The binder covers a largely helical surface of a phasin domain-containing protein from Xylophilus. One long target helix offers leucines and alanines interspersed with polar side chains, and the neighbouring helices and a loop add tyrosines, methionines and other nonpolar groups.

Target sequence: MDARNPDEAWVSRQEFLEWKALIDRNNQLQNRAWEQSTALAQRLATQLQATEYAVHAMLQVAPDLESVADSYLTSMDKVADILPEHAAERYRDAFQAMHAMMLAEINRRMVRCRD

The starting design is a 76-residue minibinder of three helices: LKEHLKELRKEVEAHIKNILKNKGVEDADDVMDSVDDMWDKIEDLVDEGLDAESIAQIIADLQAIRAILLYYAEHA

Folding the sequences together gives this model.
Amino acid sequence: MDARNPDEAWVSRQEFLEWKALIDRNNQLQNRAWEQSTALAQRLATQLQATEYAVHAMLQVAPDLESVADSYLTSMDKVADILPEHAAERYRDAFQAMHAMMLAEINRRMVRCRD
Amino acid sequence: LKEHLKELRKEVEAHIKNILKNKGVEDADDVMDSVDDMWDKIEDLVDEGLDAESIAQIIADLQAIRAILLYYAEHA
Repeated sequence: MDARNPDEAWVSRQEFLEWKALIDRNNQLQNRAWEQSTALAQRLATQLQATEYAVHAMLQVAPDLESVADSYLTSMDKVADILPEHAAERYRDAFQAMHAMMLAEINRRMVRCRD
Repeated sequence: LKEHLKELRKEVEAHIKNILKNKGVEDADDVMDSVDDMWDKIEDLVDEGLDAESIAQIIADLQAIRAILLYYAEHA
């Protein structure tokens, strides 16, 4: 059997194509697993955020929302020892957005009371 | 609200733990301890009643847990 047989070269190309297809399939499976984990994290984050807003809605009957907003602000650095600075900054941005909602409700109460 | 928070806790903690394991995070136990402490506080505040200050702290703790989840999910 001649080792330089053109049929051997052809078989070698076929084995390369099969090997490449296996690698491509494995990459697709890994990408799907990553997408599923990211999608689950985003769904849970949405549920957390919806819960935050539902609990915030309970503040609409609070008699001293200004004091509550001040107390809330003291927790702004809660994750500083847990997350690196760039991730802690995103937390502060979301934290300040919720604080702005409290301030908007305070302003709405002042408008209602002017009459 | 307590039952919703218990169900959400179960899913969120399980997924954070799974992410930390898959990424080989060295301080995974410390992160999970922090998340457990925050969630324990949320549940205690609900049991004490939902006065305005407790509501503010529950929101802060939920936001912190969400930030931790998203940070590790992004593999930042």

All structures and outcomes here come from computer modelling, so they are plausible predictions that no experiment has checked. Mutations always refer to the binder, and each variant is compared with the working design, the best one so far.

What happens with Q63R+E74W, both in the third helix? The variant is a poorer predicted binder. Q63 had hydrogen-bonded to target Y72 and the backbone of target A94, while E74 formed a salt bridge with target R90. Arginine may be too long for the first site, and tryptophan cannot form the bridge, but the model cannot place this variant reliably.

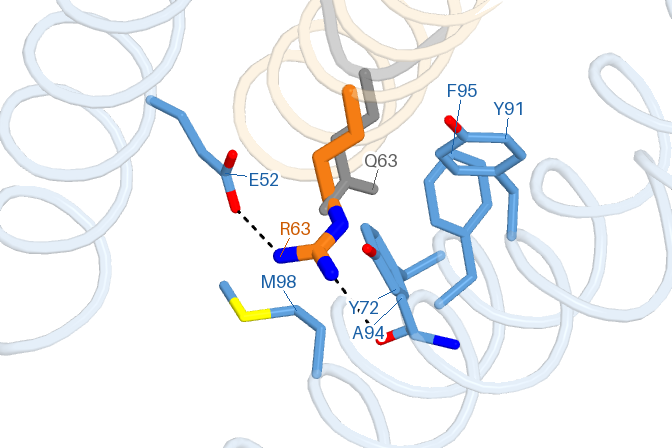
Q63R near target E52, Y72, Y91 and A94, with the old side chain gray, the new one orange and target residues blue. Dashes in these pictures mark polar contacts in a single prediction; the text follows the consensus of the predictions, so the two can differ.

How does A52D+E74F fare? It is about as good a predicted binder as the working design. D52 keeps alanine's contact with target V68 and adds target A62. F74 gives up the salt bridge and meets target T38, while binder H75 hydrogen-bonds to target R90. The bridge may be dispensable, or the new contacts may offset its loss.

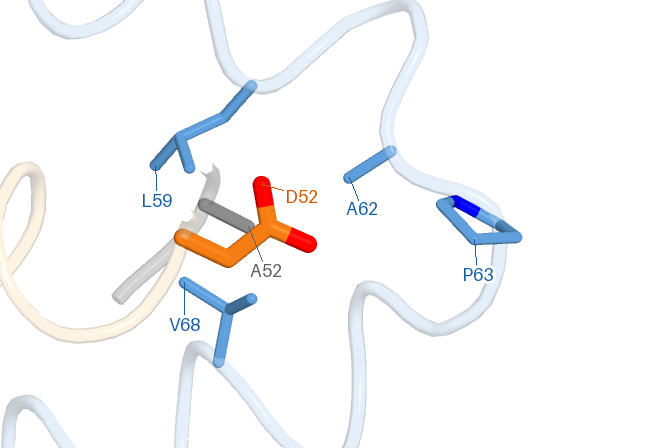
A52D near target L59, A62 and V68.

What about E11Q+I59T? This pair makes a poorer predicted binder, with no dependable placement. E11, in the first helix, had rested on target L44, and I59 had nestled among target V55, H56, Y72 and M98. Smaller, more polar threonine plausibly fills that hollow badly, though E11Q may contribute.

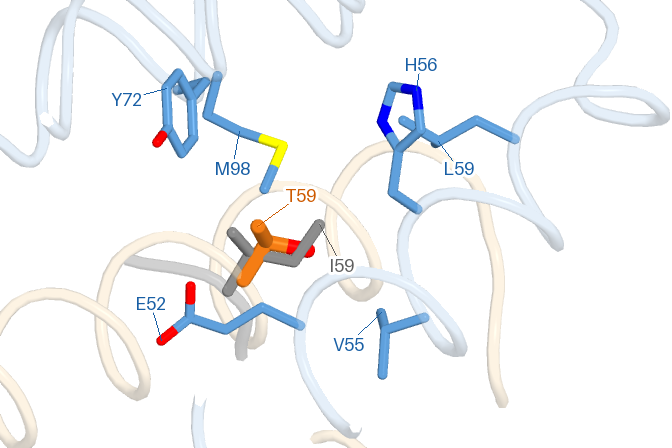
I59T near target V55, H56, Y72 and M98.

What do two tyrosines, I59Y+L62Y, do? The result is neither a better nor a poorer predicted binder. Y59 keeps target Y72 and M98 but trades target V55 and H56 for L48, T51 and E52. Y62 moves from target T51 and E52 to L44, Q47 and L48. The binder shifts, apparently making room for the rings at no net gain.

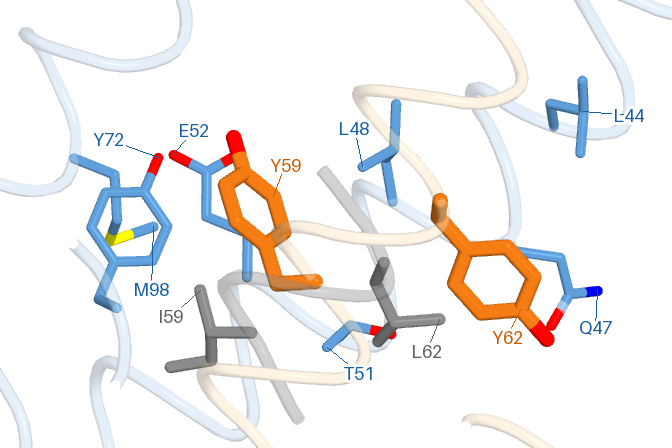
I59Y+L62Y near target L44, L48, E52, Y72 and M98.

Where does I55L+D61N lead? It gives a better predicted binder and becomes the working design. L55 touches target V55, M58 and L59, as isoleucine did. N61 gives up aspartate's salt bridge with target K78 and only grazes target V79. Elsewhere, binder M38 gains target I82 and binder E53 gains target S71, while some other contacts lapse. The fit may have improved, but neither mutation can be credited alone.

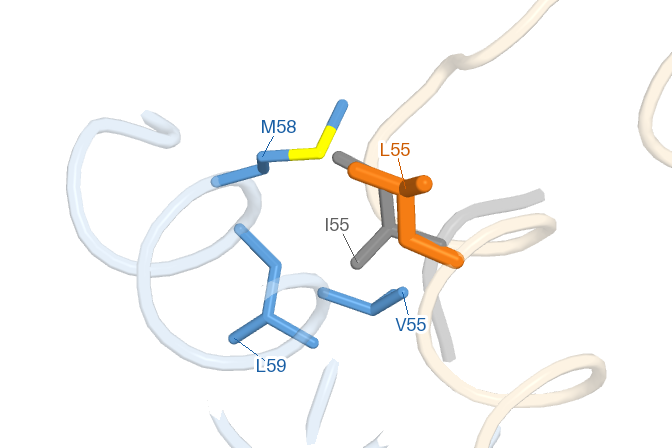
I55L near target V55, M58 and L59.

What is the effect of A60K+R66N? The model finds a poorer predicted binder. K60 keeps alanine's contact with target Y72 and swaps target S75 for F95. R66 had stretched along target A45, L48 and Q49 to a salt bridge with target E52. Shorter, neutral N66 hydrogen-bonds to the backbone of target A45 but loses target Q49 and the bridge, a likely cost.

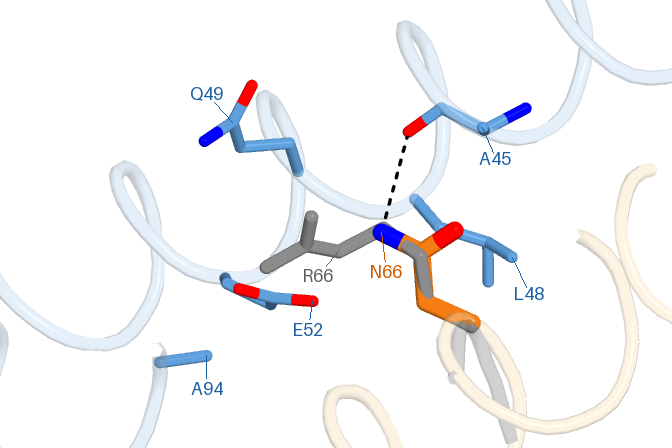
R66N near target A45, L48, Q49 and E52.

How do two valines, M38V+I65V, compare? They yield a far poorer predicted binder. M38, in the second helix, had leaned on target I82, which valine scarcely reaches. Position 65 goes from brushing target L48 to touching target L44, and the first helix loses its hydrogen bond from H4 to target T51. Shortening these side chains may loosen the binder's own core as well as the interface.

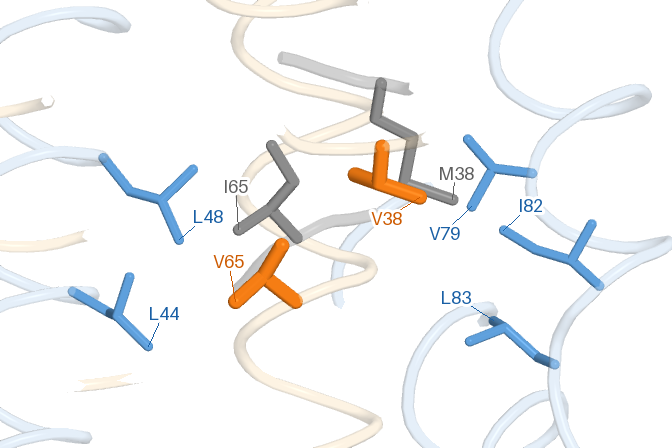
M38V+I65V near target L44, L48 and I82.

And L55I+N61W? Here we get a poorer predicted binder. I55 touches the same target residues as leucine, and W61 gains contact with target V79 and I82, where asparagine hardly touched. These contacts do not explain the decline, but they show that touching more of the target need not help.

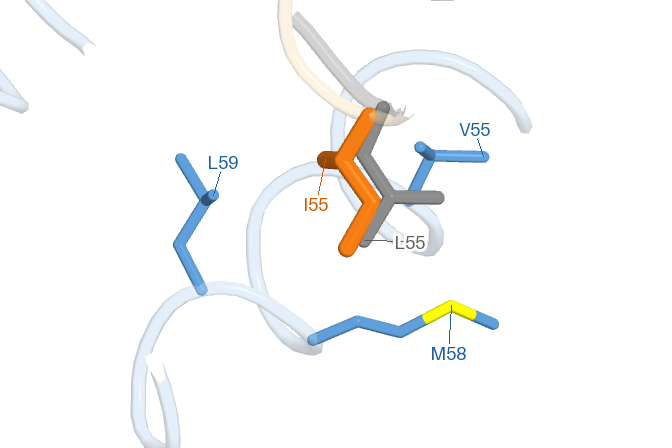
L55I near target V55, M58 and L59.

What follows from I68S+L69E? A far poorer predicted binder results, and its position on the target is uncertain. I68 had lain against target L83, and L69 against target A41, L44 and A45. These nonpolar partners offer little to a hydroxyl or a carboxylate, so burying either is probably costly.

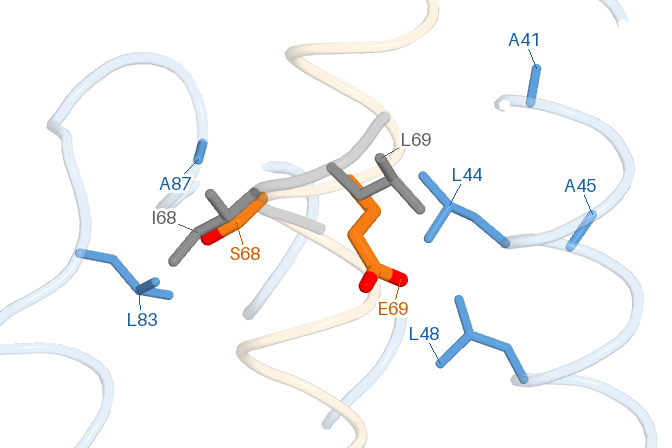
I68S+L69E near target A41, L44, A45 and L83.

How does the design respond to M38S+R66Y? It becomes a far poorer predicted binder. S38 nearly loses methionine's contact with target I82. Y66 still covers target A45 and L48, but loses target Q49 and cannot form the salt bridge with target E52. Both losses echo earlier variants, and either could matter.

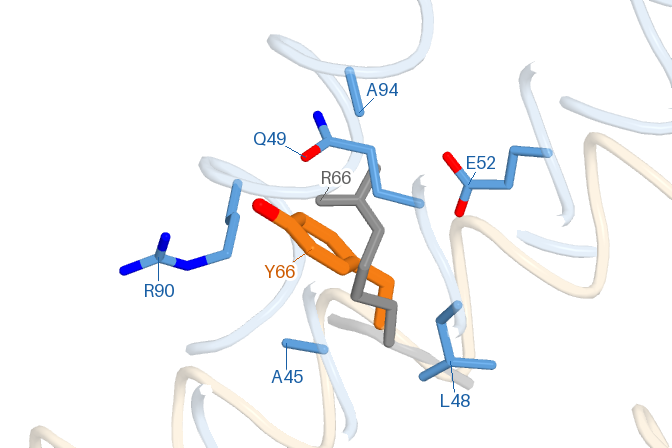
R66Y near target A45, L48, Q49 and E52.

What does R66L+A73H bring? This is a far poorer predicted binder than the working design. L66 lacks arginine's salt bridge and settles against target A41, L44, A45 and Y91. H73 reaches target W34 and S37, whereas alanine merely skimmed target A41. The binder shifts and H4 loses its hydrogen bond to target T51, so the new contacts seem to come at the expense of the earlier fit.

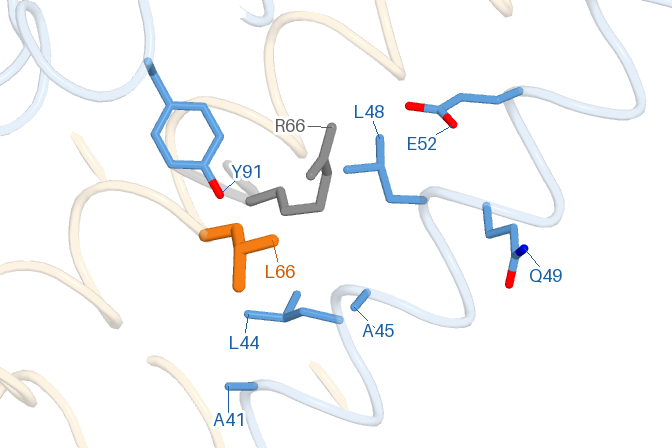
R66L near target A41, L44, A45, E52 and Y91.

Where does R66A+Y71F land? It comes out a far poorer predicted binder, with no trustworthy arrangement of the two proteins. Alanine removes nearly all the side chain that reached target L48, Q49 and E52. Y71 had touched target H86 and A87, and phenylalanine removes only its hydroxyl, so position 66 is the likelier cause.

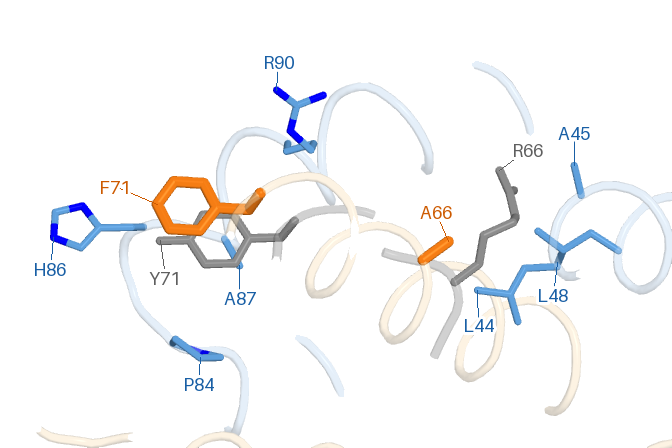
R66A+Y71F near target A45, L48, H86 and A87.

What should we expect of R66Q+E74S? The answer is a poorer predicted binder. Q66 turns to target L44 and hydrogen-bonds to the backbone of target A41, while S74 is only just within reach of target R90. The salt bridges to target E52 and R90 are gone, and neutral polar groups apparently do not make up for them.

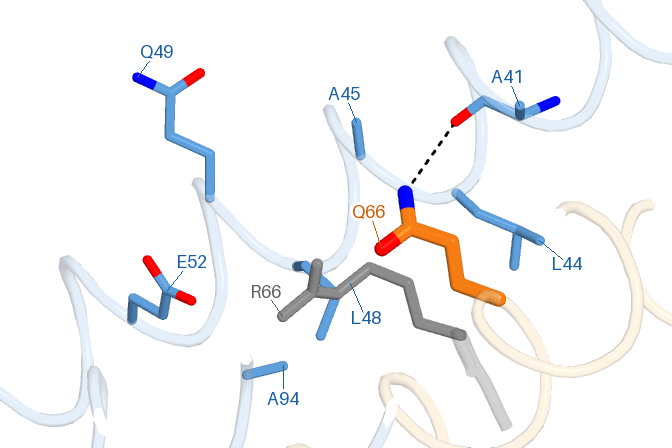
R66Q near target A41, L44 and E52.

How does R66L+Y71F turn out? The variant is a poorer predicted binder. F71 keeps tyrosine's contacts with target H86 and A87, while L66 lies on target A41 and L44, away from target E52, and the binder shifts. The decline is smaller than with R66A+Y71F, which differs only at position 66. That suggests bulk helps here, though leucine lacks arginine's reach and charge.

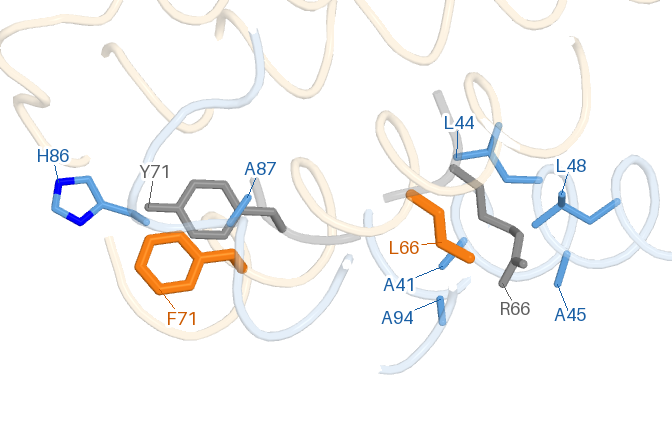
R66L+Y71F near target A41, L44, H86 and A87.

What comes of L8F+D36E, in the first and second helices? Together they make a better predicted binder, which becomes the working design. F8 keeps leucine's contacts with target Q47 and L48 and extends to target L44. Position 36 has no consistent target contact before or after. In the second helix, V31 gains target P84, M38 gains target L83, and S34 hydrogen-bonds to the backbone of target I82. The broader ring is an appealing explanation, but glutamate, which favors helices more than aspartate does, may also help.

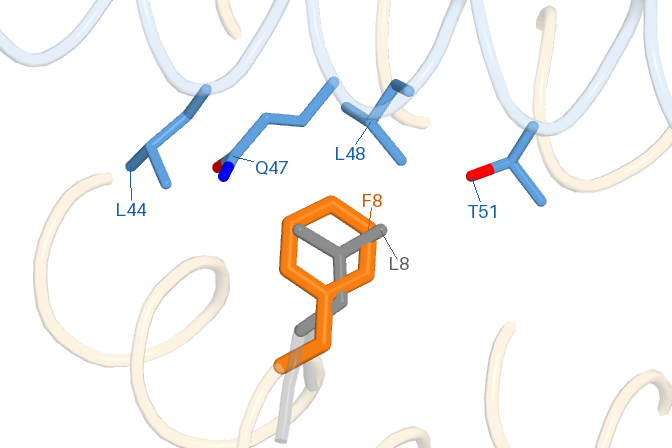
L8F near target L44, Q47 and L48.

What happens with E11Q+I59E? We obtain a far poorer predicted binder. Q11 retains only a glancing contact with target L44. E59 hydrogen-bonds to target H56 and stays beside target Y72 and M98, but loses target V55, and the second helix's recent gains disappear. One likely problem is that the hydrogen bond cannot repay putting a charge in a mostly nonpolar hollow.

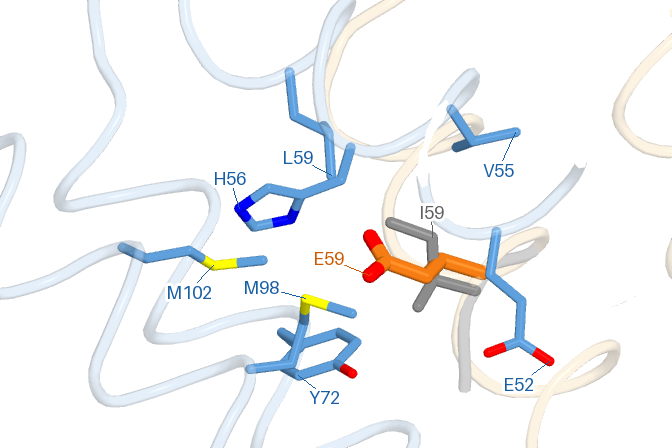
I59E near target V55, H56, Y72 and M98.

And what of I59T+L62E? This combination is a far poorer predicted binder, and the model settles on no reliable complex. Threonine again shrinks the side chain facing target V55, Y72 and M98. L62 had rested against target T51 and E52, so glutamate there may be repelled by the target's own negative charge.

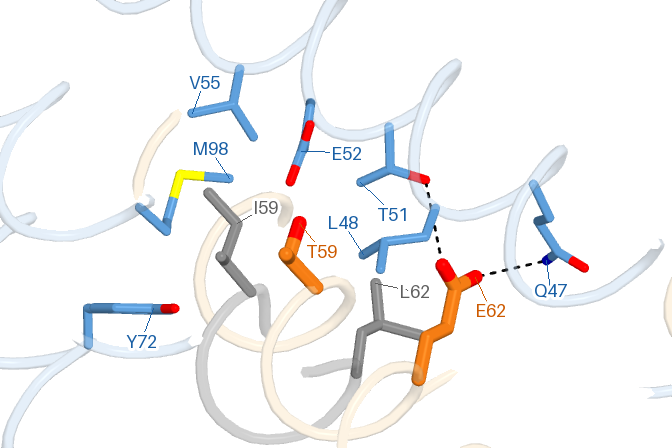
I59T+L62E near target T51, E52, V55, Y72 and M98.

How do the aromatic mutations I68W+L69F perform? They produce a far poorer predicted binder, whose placement is doubtful. I68 had fitted against target L83 and P84, and L69 against target A41, L44 and A45. The rings are nonpolar but may be too bulky. Taken with I68S+L69E, this suggests that the pair needs both suitable size and nonpolar character.

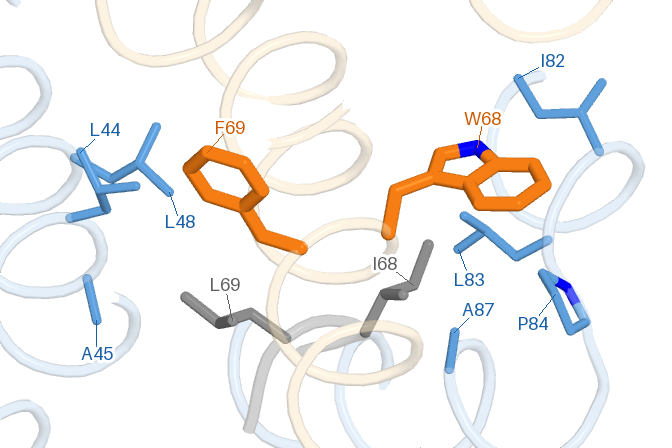
I68W+L69F near target L44, A45, L83 and P84.

What does S34N+L55M do? It leaves us with a poorer predicted binder. N34 keeps serine's hydrogen bond to the backbone of target I82 and adds close contact with that residue, and M55 touches target V55, M58 and L59 as leucine did. Binder V31 and I68 lose target P84, but other contacts form, so the cause is unclear.

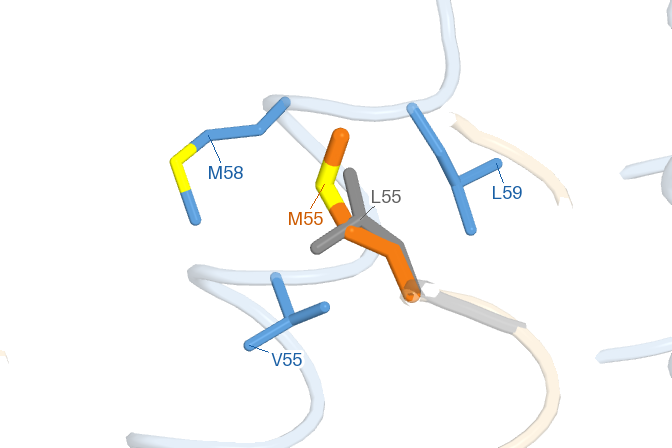
L55M near target V55, M58 and L59.

The best design overall carries L8F+D36E+I55L+D61N. It is a far better predicted binder than the starting design, and its interface is modelled with confidence.

Its sequence is: LKEHLKEFRKEVEAHIKNILKNKGVEDADDVMDSVEDMWDKIEDLVDEGLDAESLAQIIANLQAIRAILLYYAEHA

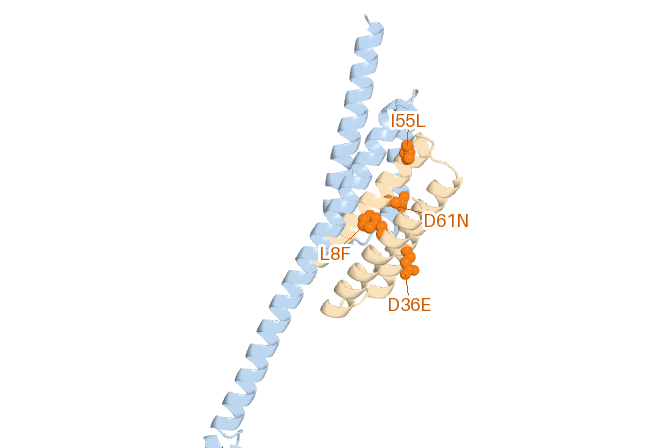
The whole final complex, with the target pale blue, the binder pale orange and the side chains that differ from the start as orange spheres.

So what does this target want? Because mutations came in pairs, each preference is an inference. The predictions favor an interface carried by the binder's third helix, with well-fitted nonpolar side chains: L55 against target V55, M58 and L59, I59 against target V55, Y72 and M98, L62 against target T51 and E52, I68 against target L83 and P84, and L69 against target A41, L44 and A45. Among these, they favor Q63 for hydrogen bonds to target Y72 and A94, and a long, positive R66 for target E52, since every variant replacing that arginine is a poorer predicted binder. On the flanks, they favor F8 over target L44 and L48, and a long nonpolar M38 reaching target I82 and L83.

The predictions argue against small polar or acidic residues at binder positions 59, 62, 68 and 69, large rings at 68 and 69 together, and short side chains at 38. The binder's salt bridges to target K78 and R90 appear more negotiable than the one to target E52.